The target is the oxalurate catabolism protein HpxZ from Gammaproteobacteria.

Target sequence: MQVNQADAWASLNQAFERYEAALVSNDLAVLDELFWQSPHTVRYGPTEHLYGTQQIQVFRQQRPSTGLQRRICERSLTSFGTDAAVAHMVFHRDGVQRAGRQTQTWMRLDGQWRIVSAHVSWGDL

Starting minibinder sequence: MSKEEIIRKQVKILAENFFKAKNEIQIENALKYAMENLEDAGVIGESPELERRILRLLLKLFKNGPSISKEKLIEKIYKMVKKEYEEQERRR

Computed backbone of the complex, before any changes:
Amino acid sequence: MQVNQADAWASLNQAFERYEAALVSNDLAVLDELFWQSPHTVRYGPTEHLYGTQQIQVFRQQRPSTGLQRRICERSLTSFGTDAAVAHMVFHRDGVQRAGRQTQTWMRLDGQWRIVSAHVSWGDL
Amino acid sequence: MSKEEIIRKQVKILAENFFKAKNEIQIENALKYAMENLEDAGVIGESPELERRILRLLLKLFKNGPSISKEKLIEKIYKMVKKEYEEQERRR
Repeated sequence: MQVNQADAWASLNQAFERYEAALVSNDLAVLDELFWQSPHTVRYGPTEHLYGTQQIQVFRQQRPSTGLQRRICERSLTSFGTDAAVAHMVFHRDGVQRAGRQTQTWMRLDGQWRIVSAHVSWGDL
Repeated sequence: MSKEEIIRKQVKILAENFFKAKNEIQIENALKYAMENLEDAGVIGESPELERRILRLLLKLFKNGPSISKEKLIEKIYKMVKKEYEEQERRR
């Protein structure tokens, strides 16, 4: 299993950037596309535990549509072979004092990168 | 930033989300986030009565179609939050 194989990493980076752009614009269709459509998909946030595509979609519909801009301060994308990857980031959001941290687990499913698990937490003040 | 500047920033974000909200749940969540951010910044402590009063105002405006400008809404909410901040400062 090769770590950061060039083609795999480049396609992962494109998917990561596409997700980030969709998050900032609150493009729910693209966000849903990039998340694995499955009852096994998991997203943990600072105050929520979301199991499966339906709960994640409801959460996105209930989240305010603005204020989602974030400034990524640190980033680490690591691919394992051609079909698995992890993204880590530290970010700041306007109006939020704590730094945010996110881990995204990506899998290449049917030739497309999808987030199969995500975790967001706030750092210390 | 001064605490008053932090209040104004949070109230501006809340007002922007209010005018873009498509449903009442988005308004409730925008307010919850603003209150949490003010608490995290040490500006105010837990203020459930304040939150309920702001929510009642916002939901009334949402249901009736807002006739208030963004700037006037910001000022109205800012005064409500600043009053709570000043009251809590007197209790410290």

The structures and binding outcomes described here are all computational predictions, with no affinity measurements behind them.

The first variant combines I13F, N17V and A30L, and is predicted to impair binding severely. In the parent sequence, Asn17 hydrogen-bonds to the target's Thr66, Ala30 rests against target Pro64, and Ile13 grazes target Asp94 and Gly95. Valine has no polar side chain to offer, and the other mutations add bulk. Either could matter, but the variant has no reliable docked position to inspect.

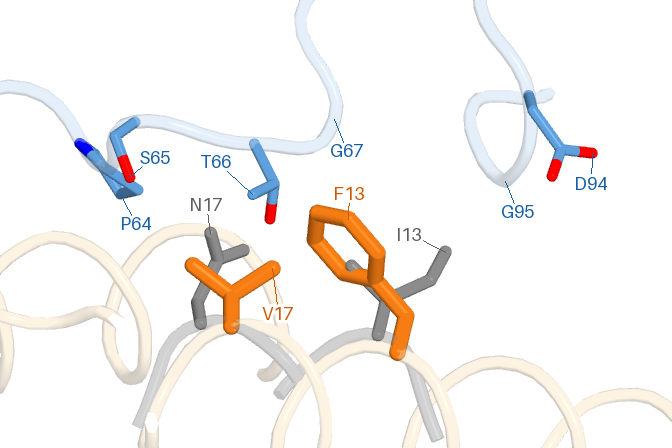
N17V and I13F laid onto the parent's pose near target Pro64, Thr66, Asp94 and Gly95, with old side chains gray, new ones orange and target residues blue. Only one of the repeated predictions is pictured each time, with dashes for its possible hydrogen bonds; the description keeps to bonds found in a majority of the models.

E16D, Y33F and A41S together are also predicted to impair binding sharply. The binder's Tyr33 lies against target Pro64, while Glu16 and Ala41 only brush target Thr66 and Gln97. Phenylalanine keeps the ring and drops the hydroxyl, and these modest contacts do not explain why the complex becomes uncertain.

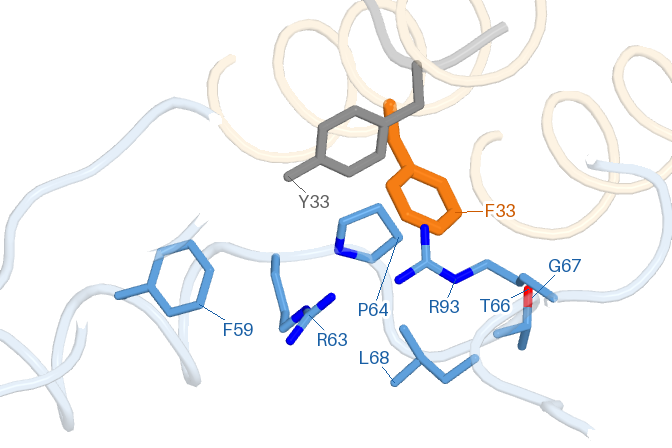
Y33F beside target Arg63, Pro64 and Leu68.

Pairing K9N with N37A is predicted to impair binding greatly. Lys9, on the binder's first helix, forms a salt bridge with target Asp94, and Asn37, on the second, hydrogen-bonds to the backbone of target Gly95. The mutations remove the charge and the amide responsible, though their separate costs are unknown.

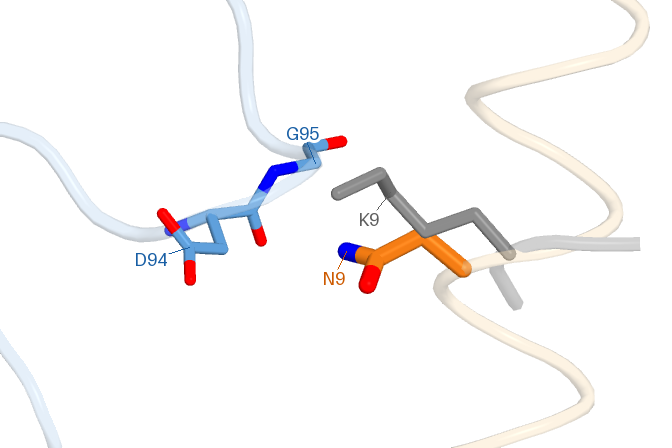
K9N near target Asp94 and Gly95.

With N29S and N37S, the prediction is again for much weaker binding. These binder asparagines reach the target backbone at Gln62 and Gly95, respectively, and Asn29 also touches target Pro64. Serine can hydrogen-bond too, but may be too short to span the same gaps.

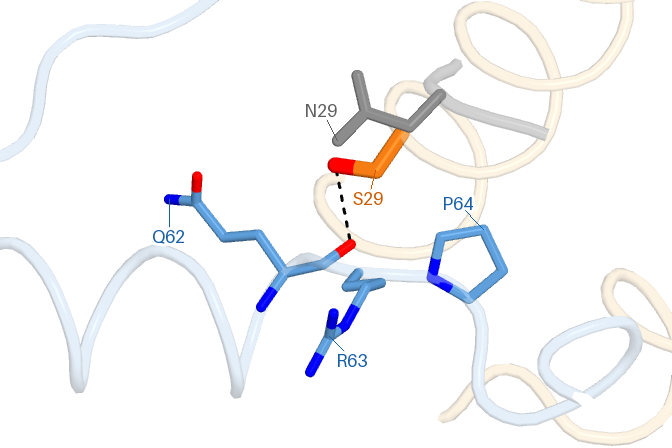
N29S beside target Gln62, Arg63 and Pro64.

A variant carrying I13Q, I25S and Q26F is predicted to impair binding heavily. The binder's Ile25 and Gln26 both lean on target Gln62, and Gln26 hydrogen-bonds to the backbone of target Gln61 and Arg63. Phenylalanine cannot supply an amide's bonds, serine offers less packing surface, and binder position 13 turns polar. No dependable pose emerges to distinguish these effects.

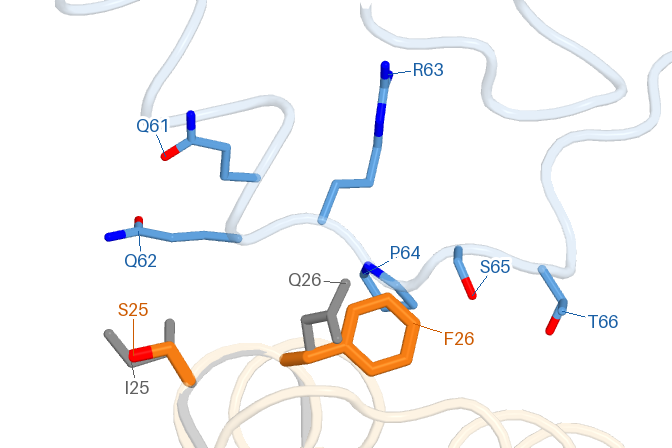
Q26F and I25S laid onto the parent's pose near target Gln61, Gln62 and Arg63.

E16I with K20V is predicted to impair binding substantially. Both binder positions face target Thr66, which Lys20 lies against and Glu16 hardly reaches. Isoleucine and valine branch close to the backbone and favor helices less, which may suit this stretch poorly.

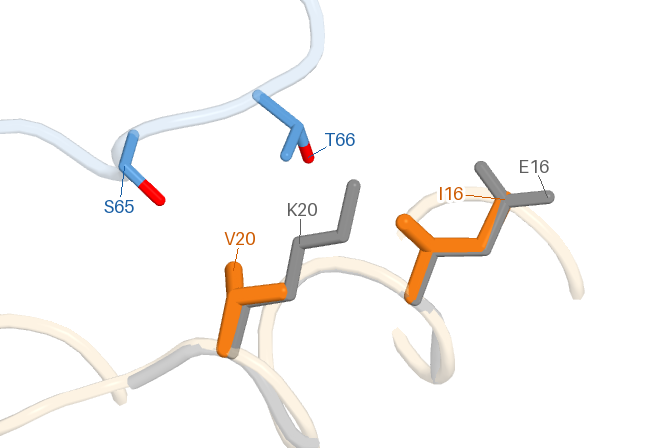
K20V and E16I laid onto the parent's pose near target Ser65 and Thr66.

Combining N23K, Q26N and D40F is predicted to impair binding markedly. Asn23, in the loop between the binder's first two helices, just skims target Gln61. Shortening Gln26 may pull its amide away from the target backbone, while replacing binder Asp40 removes a salt bridge to target Arg98.

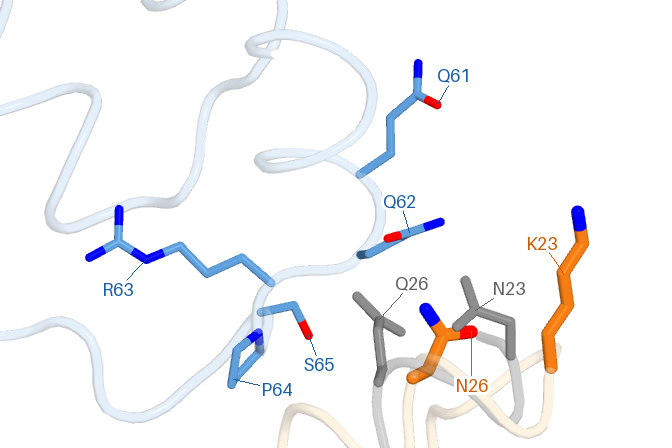
Q26N and N23K near target Gln61, Gln62 and Arg63.

A large impairment is predicted for N17Q, N29R and D40F as well. Glutamine preserves the amide facing target Thr66, but arginine puts a long, charged side chain where Asn29 meets the backbone of target Gln62. The salt bridge to target Arg98 is again forfeited. With the docking unresolved, no single mutation can be blamed.

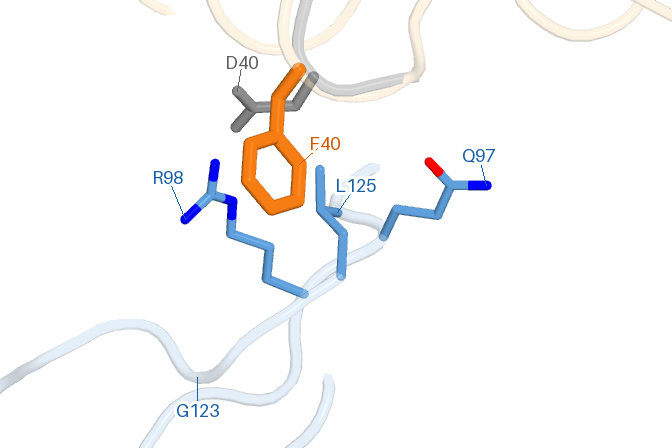
D40F laid onto the parent's pose near target Gln97 and Arg98.

I25T and N37D are jointly predicted to impair binding considerably. Threonine offers target Gln62 less nonpolar surface than isoleucine does. Aspartate matches asparagine's size but lacks its hydrogen-bond donor, a possible drawback against the backbone of target Gly95.

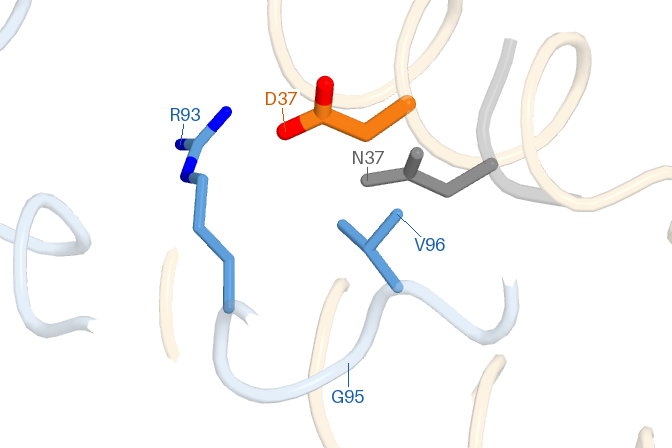
N37D near target Gly95 and Val96.

K9V together with Y33W is predicted to improve binding greatly. Where Tyr33 meets only target Pro64, the larger tryptophan spreads across target Arg63, Pro64 and Leu68. Val9 gives up the salt bridge and makes only glancing contact with target Asp94 and Gly95, so that charge pair is evidently dispensable here. Binder Asn17 also gains a hydrogen bond to the backbone of target Ser65. The broader aromatic contact is a plausible source of the gain, although it is not tested alone. This variant becomes the parent sequence.

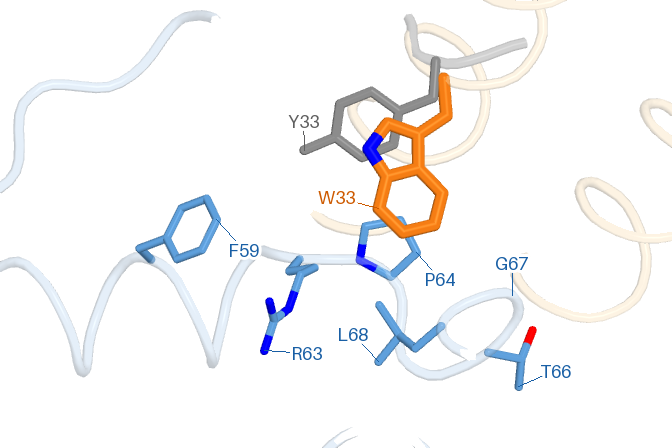
Y33W beside target Arg63, Pro64 and Leu68.

On this background, K20T, I25L and Q26E are predicted to impair binding badly. The first two reshape the binder side chains resting on target Thr66 and Gln62. Glutamate at position 26 keeps glutamine's length but cannot donate hydrogen bonds to backbone carbonyls, which may help explain the loss of a well-defined complex.

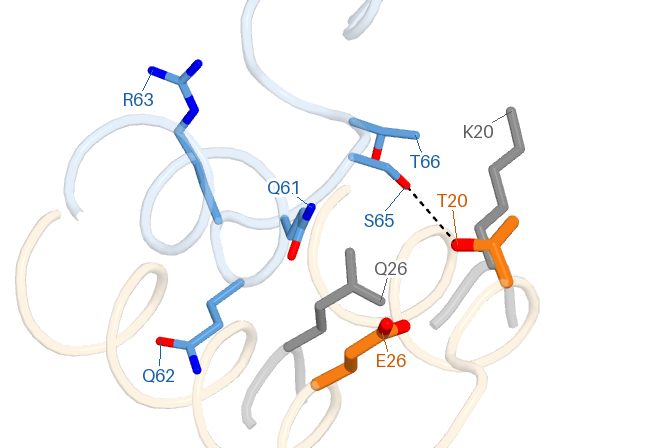
Q26E and K20T near target Gln61, Gln62, Arg63 and Thr66.

The K20F and N37Q variant is predicted to impair binding just as clearly, and by a wide margin. Phenylalanine brings a rigid ring to the polar target Thr66, and glutamine lengthens a binder side chain that now nestles against target Val96. Crowding is conceivable, but the pose is too uncertain to show it.

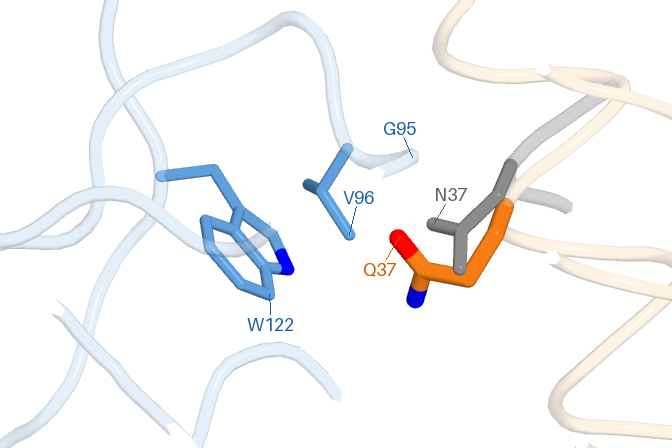
N37Q near target Gly95 and Val96.

Q10N with N17Q is predicted to improve binding strongly. The shorter Asn10 keeps the hydrogen bond to the backbone of target Gly95 and now packs there too. Gln17 retains contact with target Pro64 and the bond to the Thr66 backbone, but gives up the bonds to target Ser65 and the Thr66 side chain. Binder Ile13 and Asn37 settle against target Asp94 and Gly95, respectively, while binder Gln26 loses its bond to target Arg63 and binder Asn29 leaves target Pro64.

Closer packing around the target's Gly95 may outweigh these losses. N17Q also appeared in an unfavorable variant earlier, so its context seems to matter. Both mutations are carried forward.

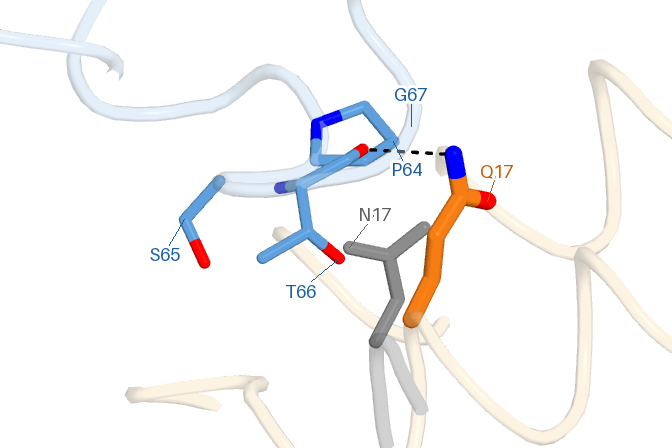
N17Q beside target Pro64, Ser65 and Thr66.

V9L, Q17E and N37L in combination are predicted to impair binding drastically. Leu9 enlarges a binder side chain now touching target Asp94. Glu17 has no side-chain donor for the backbone of target Thr66, and Leu37 puts a nonpolar group where asparagine fits against target Gly95 and Val96. Either lost amide could contribute.

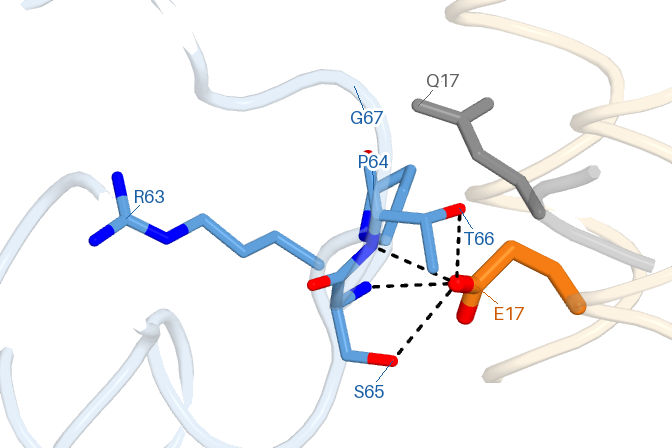
Q17E near target Pro64 and Thr66.

V9L, this time with K20D and I25H, is predicted to improve binding. Leu9 packs against target Gly95 in place of Asp94. Asp20 keeps the bond from its own backbone to target Ser65 and adds one to target Thr66, whose hydroxyl is a natural partner for a carboxylate. His25 rests on target Gln62 as isoleucine did. Nearby, binder Asn23 bonds to the backbone of target Gln61, and binder Gln26 gains a main-chain hydrogen bond with target Gln62 and contact with target Arg63. The credit cannot be divided, and all three mutations enter the parent sequence.

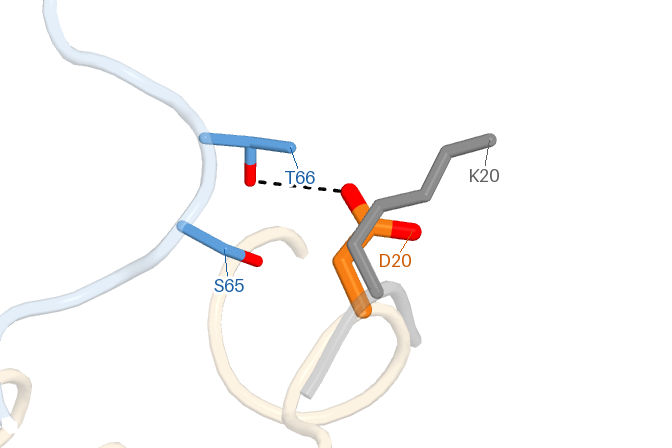
K20D beside target Ser65 and Thr66.

Introducing D20H and E36K is predicted to impair binding severely. His20 preserves the backbone bond to target Ser65 and still touches target Thr66, but loses the hydrogen bond to it. Binder Glu36 scarcely contacts target Thr47, whereas Lys36 places a positive charge near target Arg98. The missing bond and the repulsion may both count.

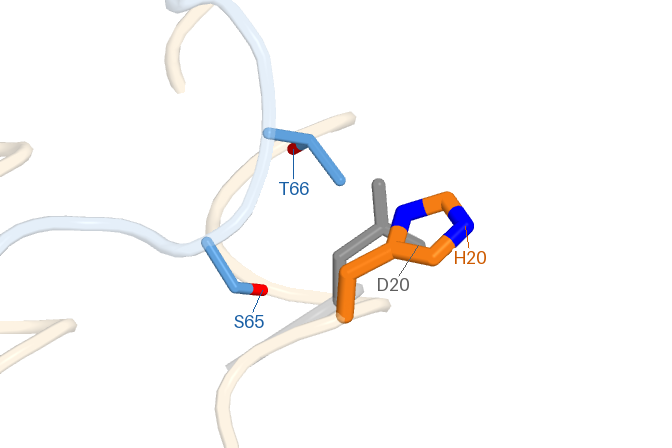
D20H beside target Ser65 and Thr66.

For I6M with N37D, a steep loss of binding is predicted. Binder Ile6 packs against target Gln97, and methionine is a more flexible substitute. Aspartate brings a charge into the contact with target Gly95 and Val96, where shedding water could be costly, though no trustworthy pose confirms this.

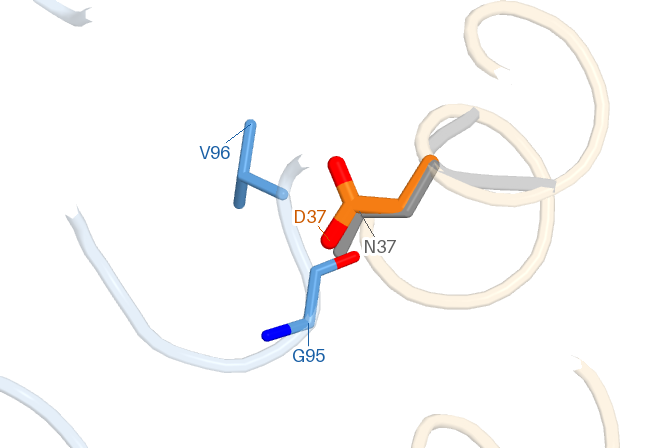
N37D laid onto the parent's pose near target Gly95 and Val96.

The best design overall is therefore the V9L, K20D and I25H variant. It differs from the start by K9L, Q10N, N17Q, K20D, I25H and Y33W, and is predicted to bind far better, with a confidently modelled interface.

Final sequence: MSKEEIIRLNVKILAEQFFDAKNEHQIENALKWAMENLEDAGVIGESPELERRILRLLLKLFKNGPSISKEKLIEKIYKMVKKEYEEQERRR

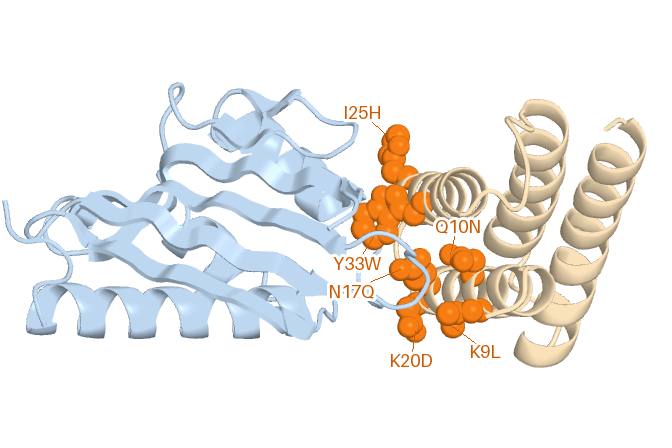
The final complex, with the target pale blue, the binder pale orange and side chains that differ from the start shown as orange spheres.

The predictions favor a binder that grips two stretches of HpxZ, Gln61 to Leu68 and Asp94 to Gln97, by combining close packing with hydrogen bonds to the target backbone. Along the first, they favor tryptophan at binder position 33 and a small Ala30 against target Pro64. Amides at binder positions 17, 23, 26 and 29 engage the backbone, Asp20 pairs with target Thr66, and His25 covers target Gln62. Along the second, they favor nonpolar side chains at binder positions 6, 9 and 13, with short, neutral asparagines at 10 and 37 against target Gly95.

The changes to avoid are less certain, because mutations always come in groups. Every variant that replaces binder Gln26, Asn29 or Asn37 is predicted to bind far worse. The predictions also argue against losing the amide at position 17, putting bulky rings at position 20, or placing a positive charge at position 36 near target Arg98.